# Fitting a nanobody to a MoaD/ThiS protein

How does a binder grip a surface where greasy side chains lie beside exposed backbone and charged loops? Nonpolar groups favor burial, while polar groups stripped of water need new partners. That was the chemical problem posed by this site on a MoaD/ThiS family protein from the Terrabacteria group.

Target sequence: MPTVYLPAPLRRLTGGASRVEVPPGTVADVLRALDERFPGMRAQLCDEDGSVRAFINVFVNGSEIRTLQGPQTPVGESDEVSIIPAMAGGSTRRSLCP

Starting nanobody: QVQLQQSGGGLVQAGGSLRLSCAASGRTDSILTNGWFRQAPGKEREFVGGIYLIWDYITYADSVRGRFTISRDDAKATVYLQMNSLKPEDTAVYYCATLIAIRGSGGSDFRYIWGQGTQVTVSS

Computed backbone of the complex, before any changes:
Amino acid sequence: MPTVYLPAPLRRLTGGASRVEVPPGTVADVLRALDERFPGMRAQLCDEDGSVRAFINVFVNGSEIRTLQGPQTPVGESDEVSIIPAMAGGSTRRSLCP
Amino acid sequence: QVQLQQSGGGLVQAGGSLRLSCAASGRTDSILTNGWFRQAPGKEREFVGGIYLIWDYITYADSVRGRFTISRDDAKATVYLQMNSLKPEDTAVYYCATLIAIRGSGGSDFRYIWGQGTQVTVSS
């Protein structure tokens, strides 16, 4: 199962866990599985139209999905998905190029 | 649609304190985050800390945690960086940054807006 890393403000929804396992699929499938398992997660991660909130970056194996296939980016059995708030991800170069 | 004006900064002795301000004007209701960055001579710009408004969450880089405090005055659309126990290695140009949401420009449109920068110099 792929592993999803969650930032600190979302861990109250997982009972404190920083990493959780979900079924493989697309990023959209992963986010849906997170909300099914942890009610309220969709409201934290997505806007009303269902898109990922602009201040959230989603990475698959260290690659930000906006540079890949976006919500349709495939997530395999051994992949790592990271949900990281913008700016706090370390590198200022990524913050300068939206 | 959003402009940032920084104030504060200057020269201070080690162990001292400074407070930086970053005032936003324009469509301030589009602001999603406020962040502080700094850049020392010959170094890459680094994250200092930030406020995530929707999550009501504030985080700091490890190098400043416990010494720096970020706060926001929502009525004035102004974010502050209170810097205490300053060290010479805190010497840098400090930038505020804001992530804003853009509607009507296409799906995941957003922009980073940067302040002009302010020099902080900490003498030993």

The structures and binding outcomes here all came from computation, with no experiments behind them. Numbering runs sequentially along each chain, without an antibody scheme. Mutations always refer to the binder, and the parent sequence is the best design going into a round.

At the start, the binder's CDR2 loop placed W55 against target P7, P9, L10, F55, I56 and P85, with Y57 beside target A8 and P9. Binder Y52 hydrogen-bonded to the backbone of target A86 and A88, while CDR1 and CDR3 both touched target F55.

## CDR3 and the target's P85–G89 stretch

With G107S+F110A, the binder was expected to bind about as tightly as before. Position 107 made no steady contact as either glycine or serine. At 110, alanine still touched target A54 but no longer reached R66, and the pose shifted. New contacts from binder Y52 may have offset the losses. The parent sequence stayed.

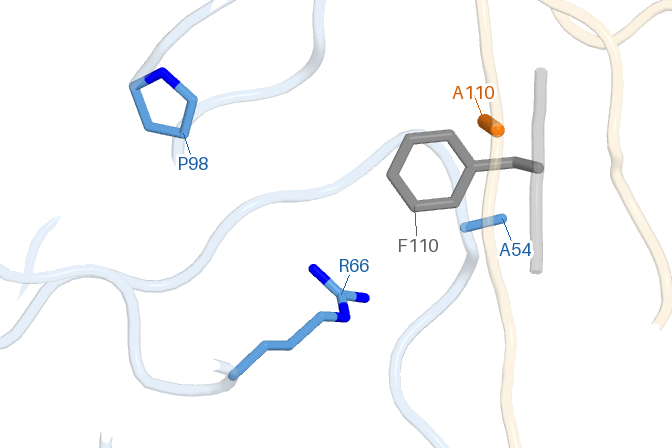
F110A beside target A54, R66 and P98, with the old side chain gray, the new one orange and target residues blue. Here and below, any dashes link polar atoms that lie close in one sampled model; the text goes by what most predictions agree on, which may be fewer bonds.

Introducing Y52T+F110A+Y112D brought a steep decline in predicted binding, with no reliable pose. Binder Y52 had lain on target P85 and A86, and Y112 on M87. Threonine has much less reach than tyrosine, and aspartate is an awkward partner for methionine, so either could have contributed.

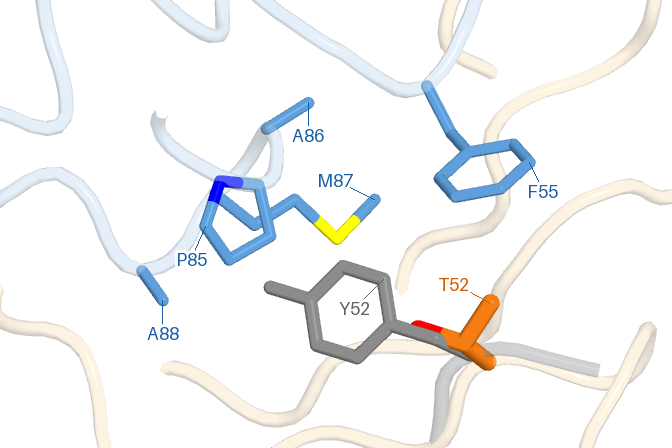
Y52T, laid onto the earlier pose, near target F55 and P85–A88.

The T33N+Y112H variant was predicted to bind the target better. In CDR1, T33 had rested on target F55, whereas N33 hydrogen-bonded to the backbone of A86 and A88 and touched M87. In CDR3, H112 left M87 for target A88 and G89, bonding to the G89 backbone. The pose shifted, and binder Y52 now bonded to the backbone of target P85.

Alanine and glycine leave their backbone accessible, which plausibly suited these compact polar side chains. The pair shared the credit, and both entered the parent sequence.

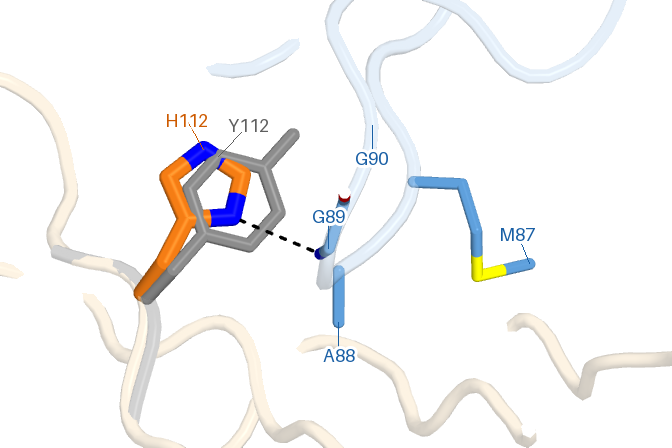
Y112H near target M87–G90, with the old binder laid onto the new pose.

## Position 52 and its neighbors

Computed against the new parent sequence, G35V+Y52L+Y57F was strongly negative for binding and yielded no dependable pose. Leucine could not reproduce the hydrogen bond from Y52 to target P85. Valine added bulk where G35 had only grazed target M87 and A88, and Y57 lost its hydroxyl beside target A8 and P9. These effects could not be separated.

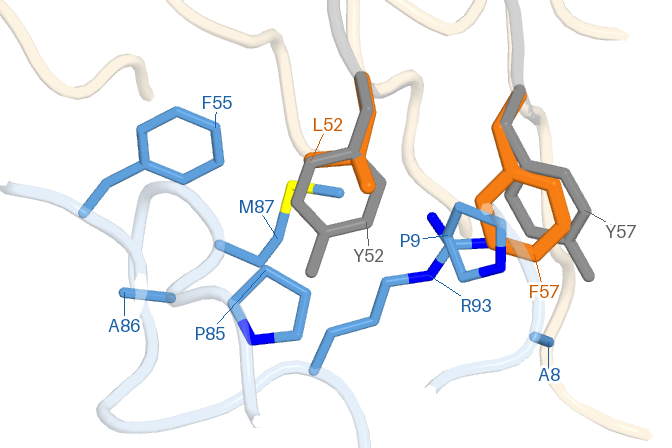
Y52L and Y57F, laid onto the earlier pose, near target A8, P9, F55 and P85–M87.

If tested, Y52L+W55D should come out far behind the parent sequence, according to the model. It could not be placed with confidence. Besides losing Y52, it gave up W55, which had packed against target P9, L10, F55, I56 and P85 while hydrogen-bonding to Q44. A small, charged aspartate seemed poorly suited to that oily patch.

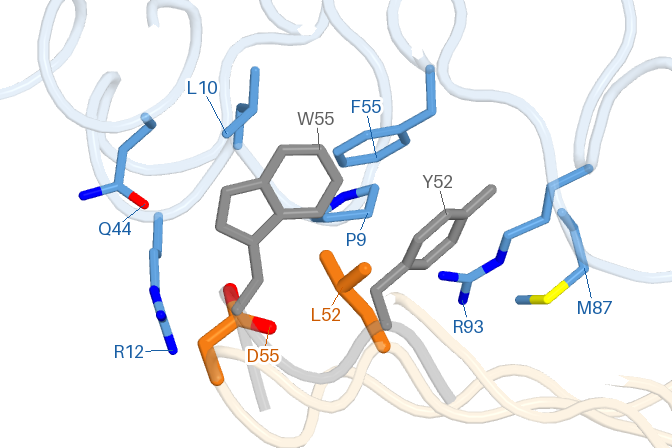
W55D and Y52L, laid onto the earlier pose, near target P9, L10, Q44, F55 and M87.

With Y52D+I58F+L99G, predicted affinity fell sharply, and no convincing complex emerged. Aspartate put a charge where Y52 had met target P9, F55, P85 and M87. Glycine removed the CDR3 side chain that had covered target A86 and A88. Binder I58 had made no steady contact, so lost packing at the other positions was the likelier explanation.

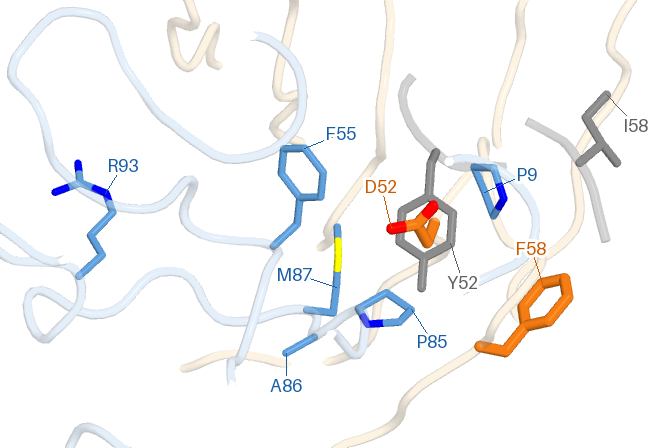
Y52D and I58F near target P9, F55 and P85–M87.

With N33T+Y52F, the binder was expected to bind much less tightly. In a shifted pose, T33 touched target F55 and M87, and F52 still packed on F55, P85 and M87. What disappeared were the hydrogen bonds from both positions to the target's backbone. This suggested that nonpolar contact could not stand in for those bonds, though neither mutation was tested alone.

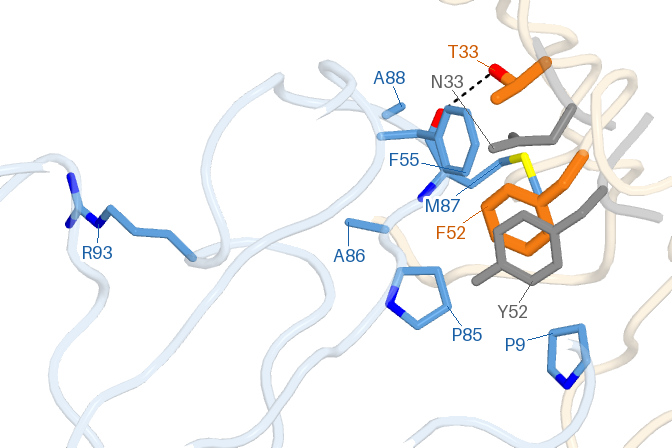
Y52F and N33T near target P9, F55 and P85–A88.

## Beside the target's G89

Introducing N34M+H112D brought a decline in predicted binding. Position 34, in CDR1, remained marginal, just brushing target M87. D112 kept the hydrogen bond to the backbone of target G89 but lost histidine's packing against that residue. Elsewhere, binder Y52 lost touch with target P9, and binder A97 with A88. The histidine ring may have supplied a fit that the bond alone could not.

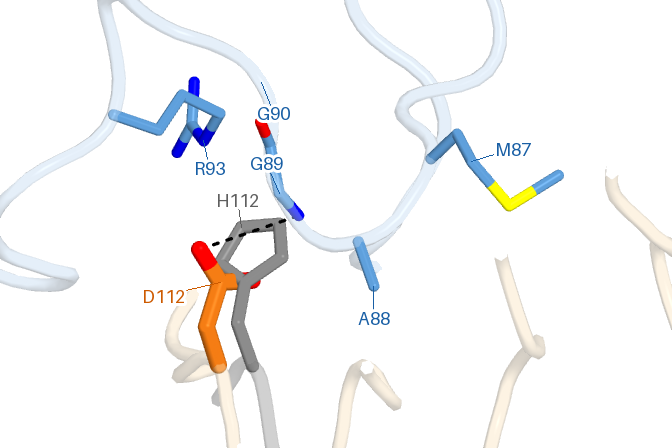
H112D near target M87–G90 and R93.

## CDR2 and the surface from P9 to F55

The Y57R+T59P variant was predicted to bind far worse and had no trustworthy pose. A flexible, charged arginine replaced the ring that had rested on target A8 and P9. Binder T59 had no steady contact, but proline restricts the backbone and might have distorted CDR2.

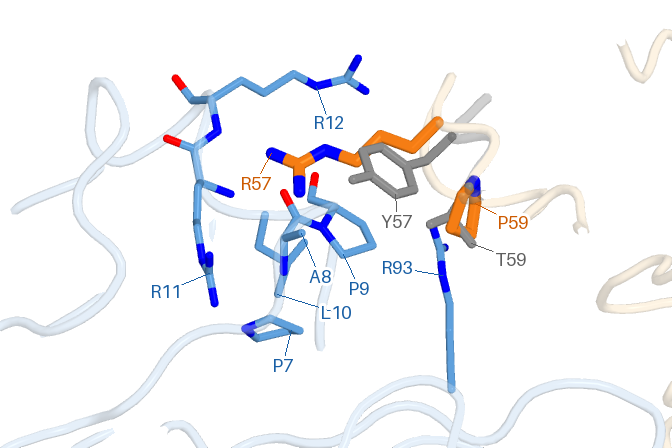
Y57R and T59P, laid onto the earlier pose, near target P7–R12.

Computed against the parent sequence, G35Y+I51D+Y57R was strongly negative for binding, again without a credible pose. The ring beside target P9 was gone once more. G35 and I51 had scarcely touched target M87, but a bulky tyrosine or a charged aspartate at these typically inward-facing positions could have upset the nanobody itself.

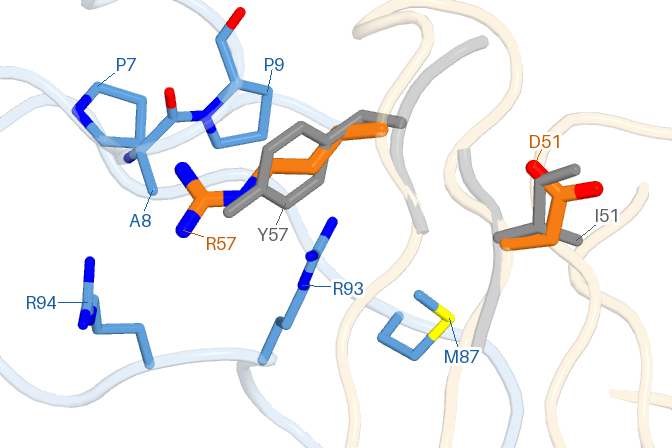
Y57R and I51D, laid onto the earlier pose, near target P7–P9 and M87.

If tested, N33M+W55I+H112T should fall well behind the parent sequence, going by the prediction. No pose was reliable. Methionine lacked the amide with which N33 had bonded to target A86 and A88, and threonine lacked the reach of H112 toward G89. Isoleucine kept position 55 nonpolar but offered neither tryptophan's breadth nor its hydrogen bond to target Q44.

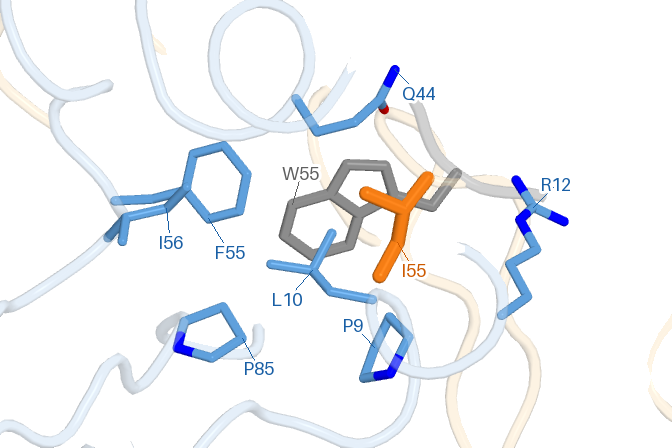
W55I, laid onto the earlier pose, near target P9, L10, Q44, F55, I56 and P85.

With I54L+D109T, predicted affinity rose. In CDR2, L54 packed on target R53 and F55, just as isoleucine had. In CDR3, D109 had only skimmed target A54, and T109 made no steady contact. The contacts did not explain the gain. Both mutations were carried forward.

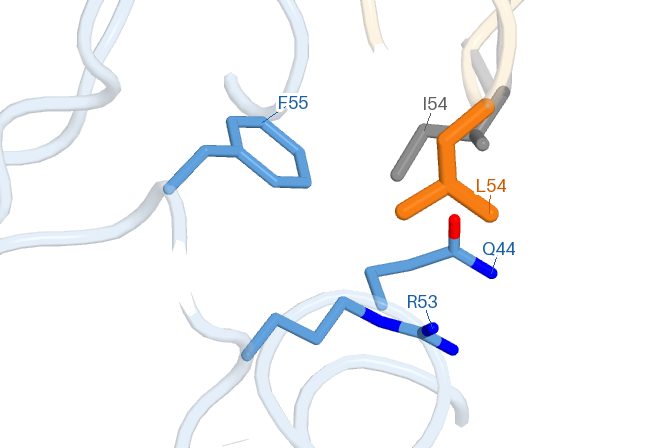
I54L near target Q44, R53 and F55.

## The target's D47–F55 loop

With N34T+A101R+F110A, the binder was expected to bind more tightly. Binder A101 had made no steady contact, but R101 formed a salt bridge with target D47. Shrinking F110 traded contacts with target F55 and A86 for one with A54, while binder L99 gained contact with F55. Position 34 stayed peripheral.

Arginine's long reach to an acidic loop residue was the most appealing explanation, especially since F110A had appeared in an earlier neutral pair. Still, no variant isolated it. All three mutations joined the parent sequence.

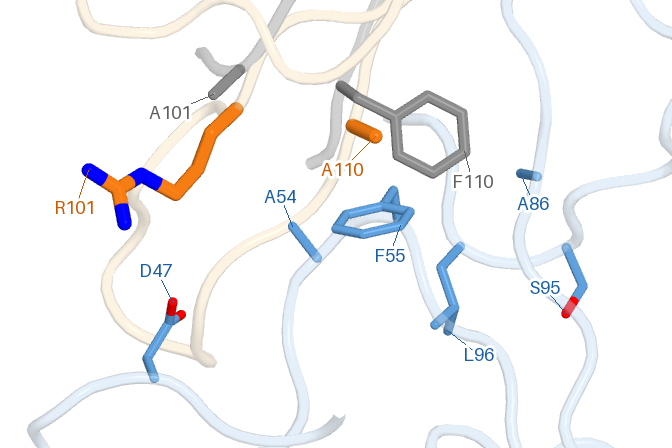
F110A and A101R near target D47, A54, F55 and A86.

## Packing around the target's F55 and M87

Introducing L32I+G50V brought a large decline in predicted binding. In CDR1, I32 still touched target F55. In CDR2, V50 pressed on target M87, which glycine had hardly reached, and binder F47 also gained contact there. Meanwhile, binder Y52 lost target F55, M87 and its bond to the P85 backbone. The added bulk at 50 may have crowded the tyrosine out of place.

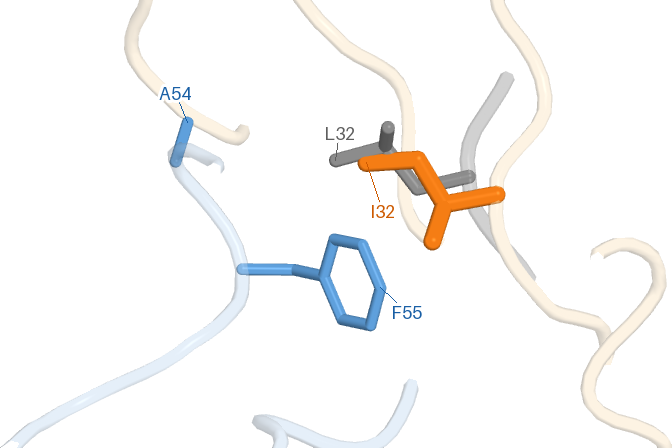
L32I near target A54 and F55.

The G35V+W55V variant was predicted to bind much worse and gave no dependable pose. Valine at 55 was probably too small to span target P9, L10, F55, I56 and P85, and its side chain could not bond to Q44. Valine at 35 again added bulk near target M87 and A88, leaving the cause ambiguous.

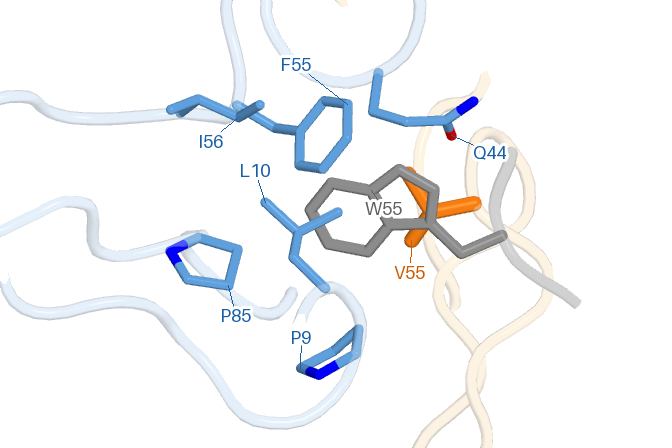
W55V, laid onto the earlier pose, near target P9, L10, Q44, F55, I56 and P85.

Computed against the parent sequence, Y52T+R101Y was strongly negative for binding, with no convincing placement. Threonine seemed too short to replace Y52 against target F55, P85 and M87, and an uncharged tyrosine at 101 could not keep the salt bridge to target D47.

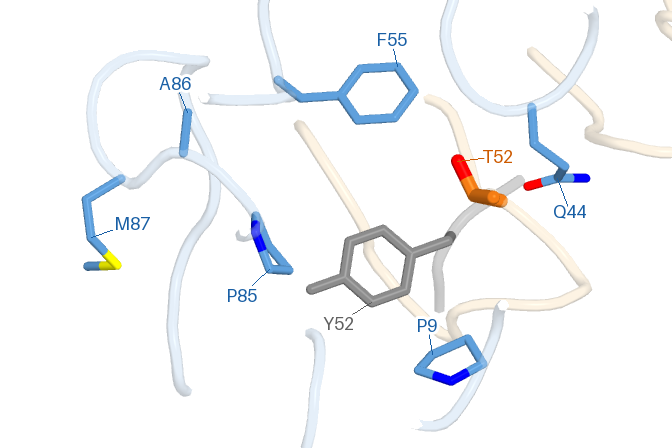
Y52T near target P9, Q44, F55 and P85–M87.

## The whole interface

The best design carried T33N+N34T+I54L+A101R+D109T+F110A+Y112H. It was predicted to bind far better than the starting nanobody, with a confidently modelled interface.

Final sequence: QVQLQQSGGGLVQAGGSLRLSCAASGRTDSILNTGWFRQAPGKEREFVGGIYLLWDYITYADSVRGRFTISRDDAKATVYLQMNSLKPEDTAVYYCATLIRIRGSGGSTARHIWGQGTQVTVSS

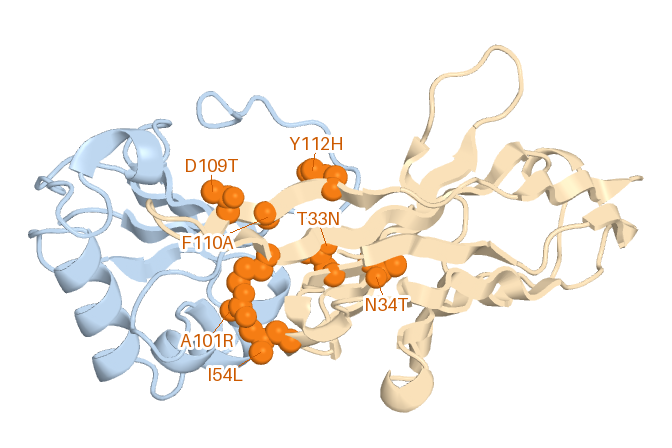
The final complex, with the target pale blue, the binder pale orange and side chains that differ from the start as orange spheres.

For the target's nonpolar surface, the predictions favored aromatics in CDR2: W55 over the patch around P9, L10 and I56, Y57 against A8 and P9, and Y52 across F55, P85 and M87 with a bond to the P85 backbone. Binder leucines at 32, 54 and 99 surrounded target F55.

Along the target's A86–G89 backbone, they favored compact hydrogen-bonding side chains, namely binder N33 and H112. Opposite target D47, they favored a long, positively charged residue such as R101, while alanine sufficed at binder position 110.

The changes to avoid were smaller or charged replacements for the CDR2 aromatics, loss of the backbone hydrogen bonds, and added bulk at binder G35 or G50. Because every round combined mutations, these preferences are better supported as a pattern than at any single position.